Designing a minibinder for a META domain-containing protein

The target is the META domain-containing protein of Chryseobacterium lacus, or possibly one domain of it: MKSFAMQLLLPLMLILMMNCNSQHNKDQLQKQWSLISFSDFDKTLLTKNNAYLNLIPKESAENQYSAYMGCNNLFLTAKFDSKGNVEFSDIGATMMYCENNMELEKNFISQIAEMKSYRIENQRLILADGQGNEMIFTTSEK

The starting design is a 77-residue minibinder: QSRRDRKSMLYVKAGGEERRYEFTEEEAIELIYRLAREFGKENYEFNMKVIRDDGGRKYTLFLSEEQLELFLKILAQ

The two are predicted to dock like this:
Amino acid sequence: MKSFAMQLLLPLMLILMMNCNSQHNKDQLQKQWSLISFSDFDKTLLTKNNAYLNLIPKESAENQYSAYMGCNNLFLTAKFDSKGNVEFSDIGATMMYCENNMELEKNFISQIAEMKSYRIENQRLILADGQGNEMIFTTSEK
Amino acid sequence: QSRRDRKSMLYVKAGGEERRYEFTEEEAIELIYRLAREFGKENYEFNMKVIRDDGGRKYTLFLSEEQLELFLKILAQ
């Protein structure tokens, strides 16, 4: 009797854990993410520029998100799958000139389109292009 | 990495007209940001589409007629 009941409870628990894990991963992704590491840019510059990628869904446009690297408002389309793949497309921006560092924004626009994979570890989002280039983000949100 | 050698197409839209220019990706991005510097505090918009078949990109600039005139001046240099 105990063995039979244990056998039924274990499969049910695994199904529930898989469903919770899937929703938890989606909730972890859909946040505003501050950029803390990218190329050889100093972390102080990333902080001063208030650099971020905002993955909070917008109801007006499917898979459309925003970013900011210190000057222009950026927008992009991104598709994340459950296997750690990501595809960025339709990257756009307003273009004004800021006398501060424009190199971060230029490099972000160029590199974000090359990113192919993502992972979330300890409240960090890591984007990678498979060639040794990464962008690392963090959040204080749960 | 050969990303800088990828072909791209720069489309310039102003006043209902469209002009096309062929650049490498590096040339297109550098031109986009040079235009931002030359316009000063005036702004314009661009969009980049990723073409996955060959890794190429399409860049579209949305300029006013005044901004187009400056753009054409820069290209004539």

All structures and binding effects here are inferred by computation, not observed.

Would N43->F, in a binder loop, outcompete the starting design for the target? No, it is predicted to lose badly. N43 only grazes the target's M95 and M96, yet with phenylalanine no reliable binding position emerges. Perhaps the loop cannot accommodate the ring, though such faint contacts explain little.

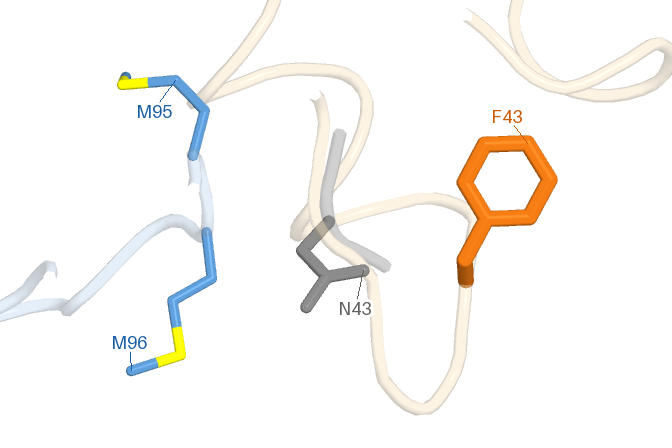
N43->F laid onto the earlier pose, with the old side chain gray, the new one orange and target residues M95 and M96 blue. Dashes in these pictures mark polar contacts in a single prediction; the text goes by what most predictions agree on, which may be fewer bonds.

How does N47->S, in the binder's third strand, affect the bound state? Its predicted stability is about the same. Asparagine brushes the target's D90, I91 and G92, while serine brushes A93 and T94. Either small polar residue seems acceptable, and N47 stays.

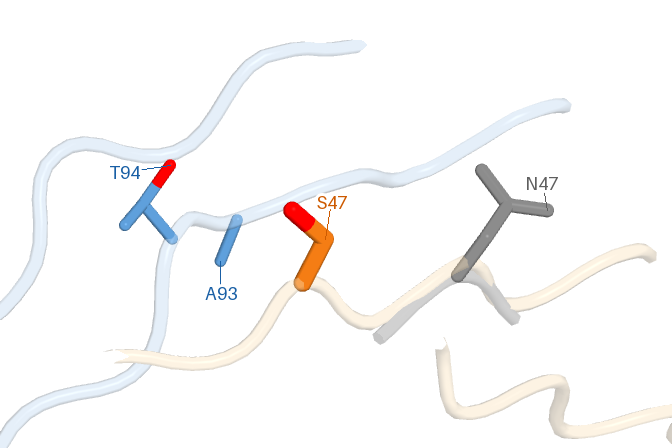
N47->S near target residues A93 and T94.

Is E45->T, in the loop before that strand, worth synthesizing for tighter binding? Yes, the prediction improves. Glutamate only skims the target's A93, T94 and M95, whereas threonine rests against M96. Its branched shape favors an extended backbone, which may help alongside a target strand. Elsewhere, the binder's R3 trades the target's S110 for Q111. The design with T45 becomes the best so far.

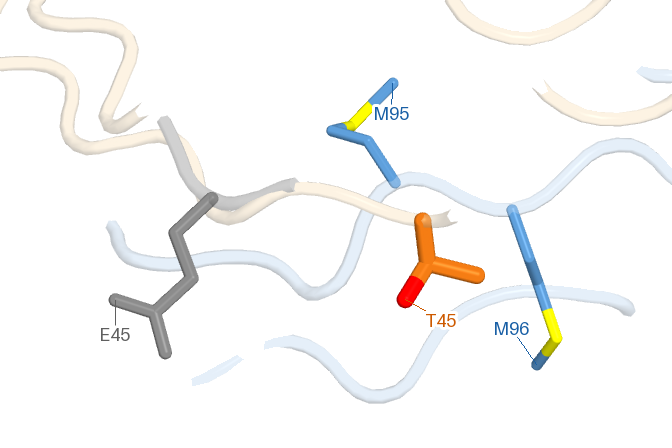
E45->T beside target residues M95 and M96.

Would R3->V, in the binder's opening loop, compete better? No, it would plausibly lose. Arginine hydrogen-bonds to the target's Q111 and lies against E114, while valine hardly reaches E114. A long polar side chain seems better suited to this polar helix surface.

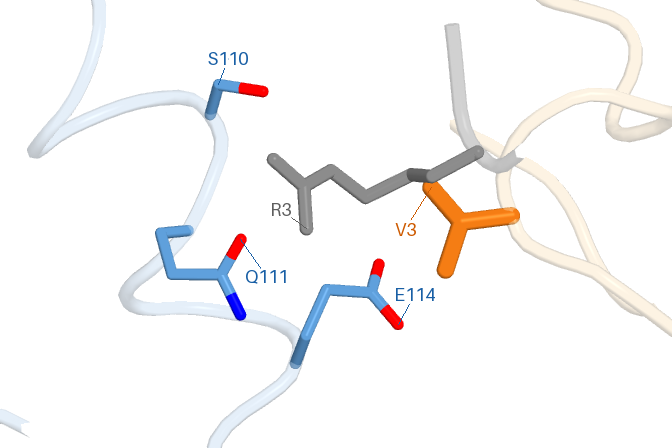
R3->V with target residues S110, Q111 and E114.

What does Y33->F, in the binder's first helix, do to the bound state? It is predicted to destabilise it greatly. Both rings nestle against the target's M95, M102, E105 and K106, but only tyrosine can hydrogen-bond to E105. The hydroxyl therefore looks crucial, perhaps because E105 is otherwise left beside a greasy ring without a partner.

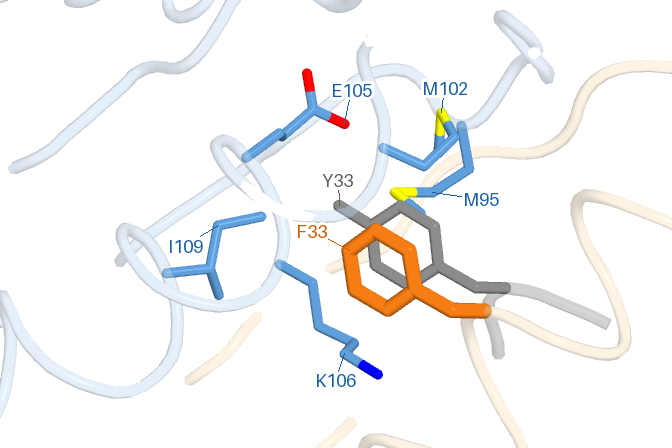
Y33->F among target residues M95, M102, E105, K106 and I109.

Is R52->Q, in the binder's third strand, worth making? No, it is expected to bind worse. Arginine has only glancing contact with the target's E87, F88 and A113, and glutamine actually gains a hydrogen bond to E114. The contacts do not explain the loss, but a positive charge near those glutamates may be worth more than the new bond.

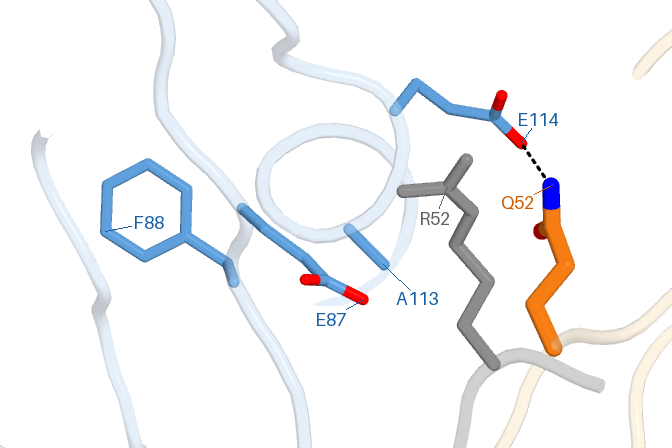
R52->Q with target residues E87, F88, A113 and E114.

Would V50->H, in the same strand, beat the best design so far? Yes, plausibly it would. Valine pairs its backbone with the target's I91; histidine pairs with S89 and leans on A113. The binder resettles, its N43 meeting the target's T94 and M95, and its Y44 replacing F46 as the backbone partner of M95. The gain may come from this rearrangement as much as from the ring. H50 is carried forward with T45.

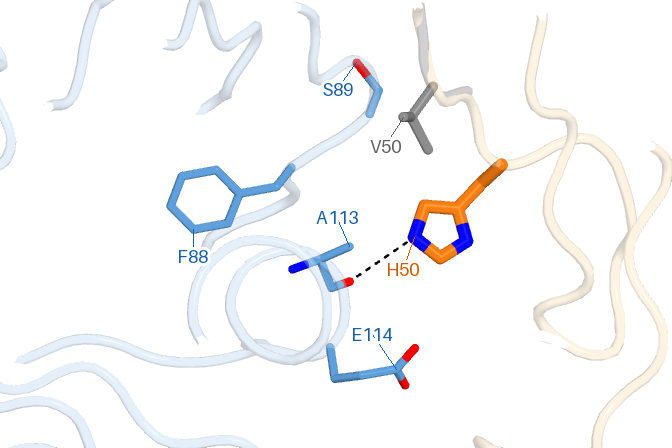
V50->H with target residues F88, S89, A113 and E114.

How does N43->F affect the bound state in this new setting? The model has it strongly destabilised. Asparagine now sits against the target's T94 and M95. Phenylalanine keeps contact with M95 and pairs with its backbone, but the binder loses hydrogen bonds from T45 to T94, N47 to I91 and H50 to S89. A local gain seems to disturb the rest of the strand.

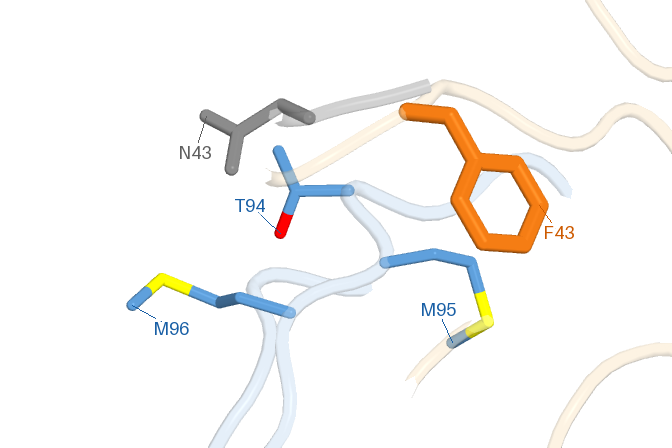
N43->F beside target residues T94, M95 and M96.

Does F46->H, in the binder's third strand, merit synthesis? No, it probably binds far worse. Phenylalanine pairs its backbone with the target's A93 and covers A93 and M95. With histidine, the model cannot place the binder with any certainty. This nonpolar patch appears to need a hydrophobic partner, which a smaller, polar ring does not supply.

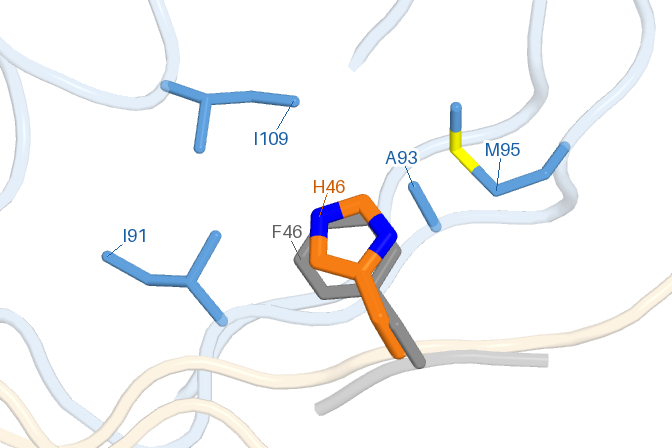
F46->H with target residues I91, A93, M95 and I109.

Would R37->M, in the binder's first helix, win the competition? Plausibly not; the two look evenly matched. Both side chains lie against the target's Y97, suggesting that a long, flexible chain serves here without a positive charge. R37 stays.

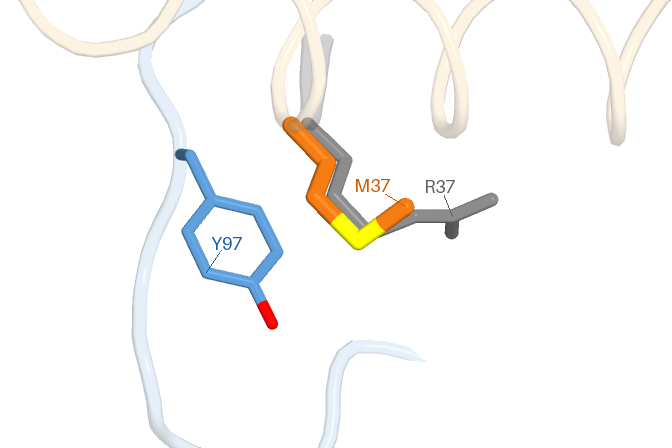
R37->M against target residue Y97.

How would we characterise the impact of H50->F in the binder's third strand? The modelled bound state is much less stable. Phenylalanine keeps the contact with the target's A113, adds I91 and I109, and switches backbone partner from S89 to I91. The binder moves, and its N43 and Y44 lose their hold on M95. The larger, wholly nonpolar ring may fit less well than histidine or valine, despite the extra packing.

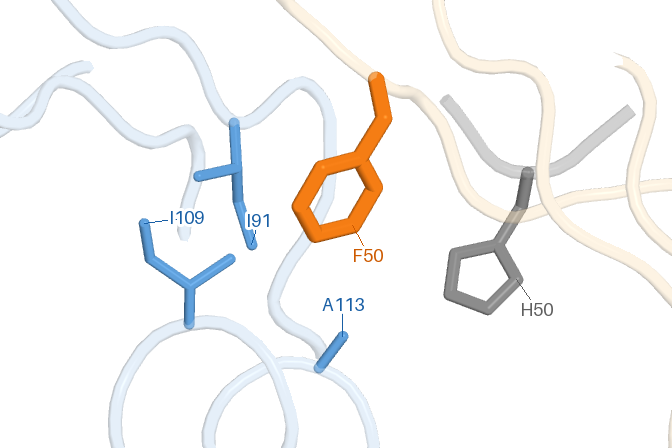
H50->F with target residues I91, I109 and A113.

Is R4->E, in the binder's opening loop, worth making? No, weaker binding is predicted. Arginine just brushes the target's N107, and glutamate makes no lasting contact. So small a loss explains little, but a negative charge may be unwelcome near a helix bearing the target's E103 and E114.

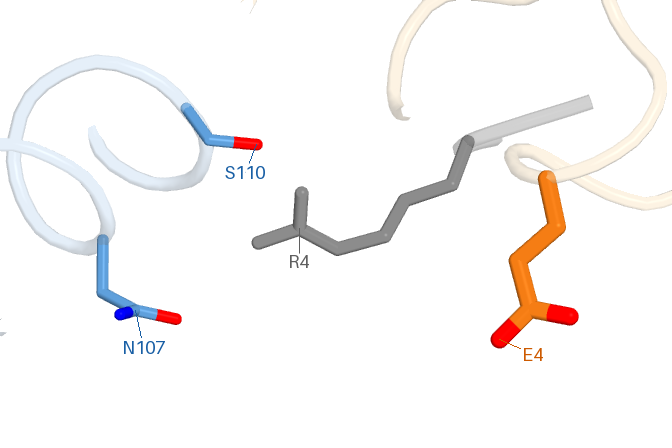
R4->E near target residues N107 and S110.

Would Y33->L, in the binder's first helix, outcompete the best design so far? No, it is expected to lose by a wide margin. Tyrosine fits among the target's M95, M102, E105, K106 and I109 and hydrogen-bonds to E105. Leucine has neither ring nor hydroxyl, and yields no dependable model of the complex. As with phenylalanine, hydrophobicity alone seems insufficient.

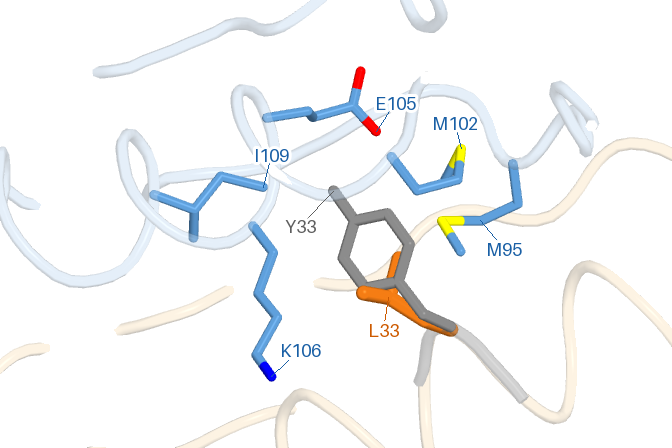
Y33->L among target residues M95, M102, E105, K106 and I109.

What does E42->L, at the end of that helix, do to the bound state? It is predicted to stabilise it. Neither residue keeps contact with the target, so the effect is presumably indirect, through the binder's shape or reduced negative charge. The binder repositions: its R6 and E25 gain hydrogen bonds to the target's S110, and T45 meets M95, while N43 leaves T94 and M95. L42 joins T45 and H50 in the best design so far.

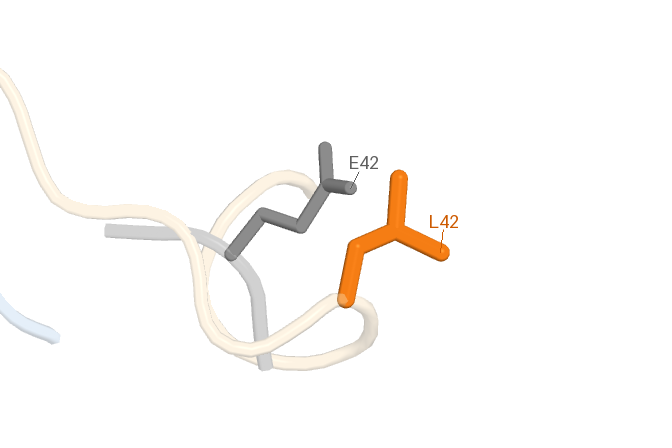
E42->L, with no target residue close enough to be drawn.

Is R4->K, back in the binder's opening loop, worth synthesizing? Probably not; predicted binding looks unchanged. Neither side chain holds on to the target. Keeping the charge is tolerated where reversing it was costly, which fits a longer-range electrostatic role. R4 stays.

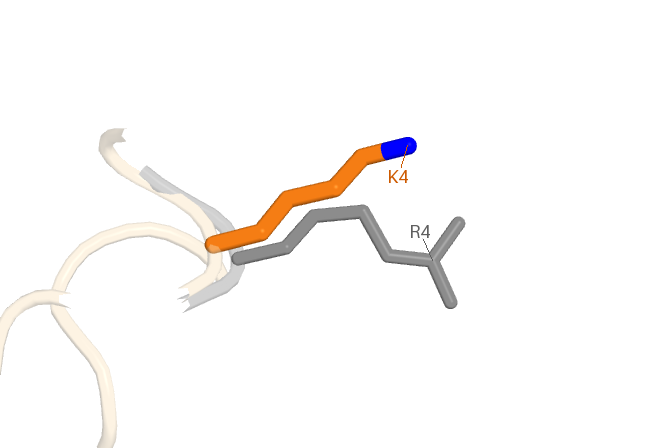
R4->K, with no target residue near enough to be drawn.

Would R3->V compete better now that the binder has moved? No, plausibly it would lose again. Arginine here hydrogen-bonds to the target's N107 and rests on S110. Valine sits against E114 instead, and the binder's R6 swaps its hydrogen bond to S110 for a salt bridge with E114. These gains apparently cannot replace arginine's reach and polarity.

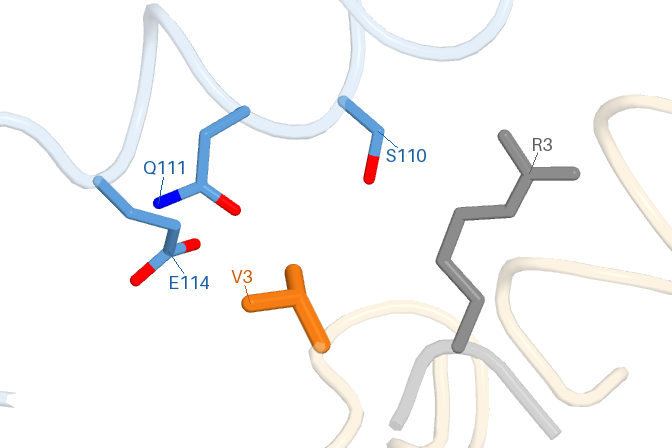
R3->V with target residues S110, Q111 and E114.

How does R37->E, in the binder's first helix, affect the bound state? The prediction is a large destabilisation. Glutamate still touches the target's Y97, but the binder's R3 and R6 let go of S110, and its H50 loses packing with I91. Since neutral methionine was tolerated, the likely trouble is adding a negative charge rather than removing a positive one.

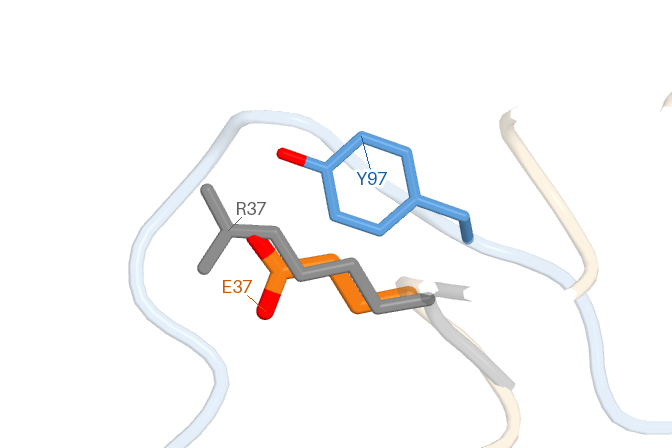
R37->E against target residue Y97.

Should we make I29->L, in the same helix, for tighter binding? Probably not; the computed binding is about the same. Isoleucine presses against the target's K106, while leucine only skims K106 and S110. Elsewhere, the binder's R3 gains a salt bridge with the target's E103, which may compensate. I29 stays.

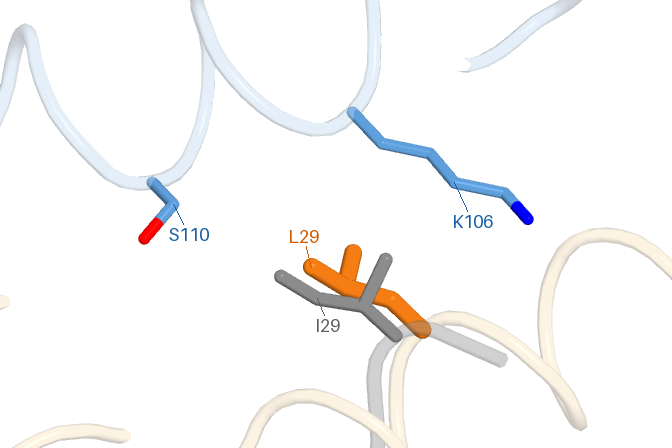
I29->L beside target residues K106 and S110.

Would N47->L, in the binder's third strand, beat the best design so far? No, it is predicted to lose. Asparagine now hydrogen-bonds to the target's T94, whereas leucine cannot and lies against the charged D90. The binder shifts, and its R6 and E25 lose their bonds to S110, although R3 gains bonds there. Together with the tolerated serine, this suggests a preference for a small polar residue.

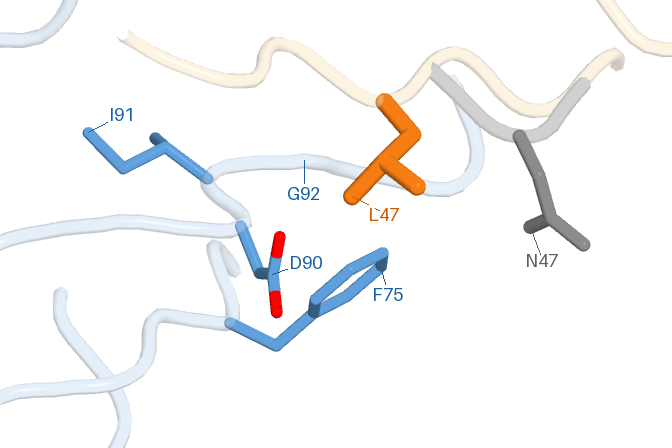
N47->L with target residues F75, D90, I91 and G92.

The best design overall carries E42->L, E45->T and V50->H. It is predicted to bind far better than the start, with a confidently modelled interface: QSRRDRKSMLYVKAGGEERRYEFTEEEAIELIYRLAREFGKLNYTFNMKHIRDDGGRKYTLFLSEEQLELFLKILAQ

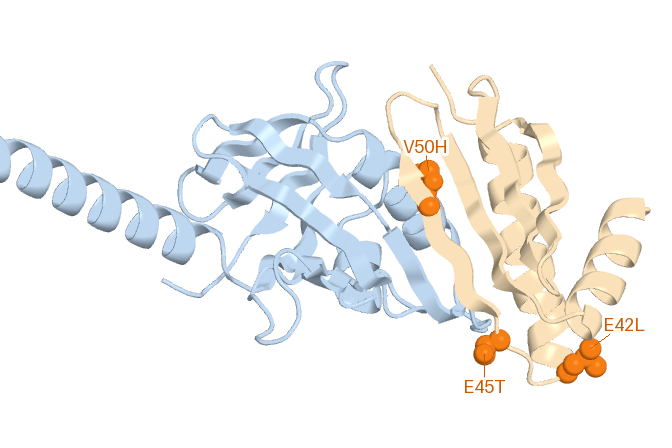
The final complex, with the target pale blue, the binder pale orange and the side chains that differ from the start as orange spheres.

So what does this target want? The predictions favor a binder strand paired with the target's strand, with the backbones of F46, M48 and H50 bonded to the target's M95, A93 and I91. Along this stretch of the binder, they favor threonine at 45, hydrophobic phenylalanine at 46, a small polar residue at 47 and histidine at 50. Leucine at 42 appears to help from outside the interface.

On the binder's helix, the predictions favor tyrosine at 33, with its ring against the target's M95, M102 and K106 and its hydroxyl bonded to E105. Binder position 37 takes a long positive or neutral chain against the target's Y97, and 29 takes isoleucine or leucine near K106. Facing the target's helix from N107 to E114, arginines at binder positions 3 and 52 are favored, as is a positive residue at 4.

The predictions argue against phenylalanine at binder positions 43 and 50, histidine at 46, leucine at 47, glutamate at 4 and 37, and any loss of the hydroxyl at 33. A new local contact is of little use if it unsettles the rest of the interface.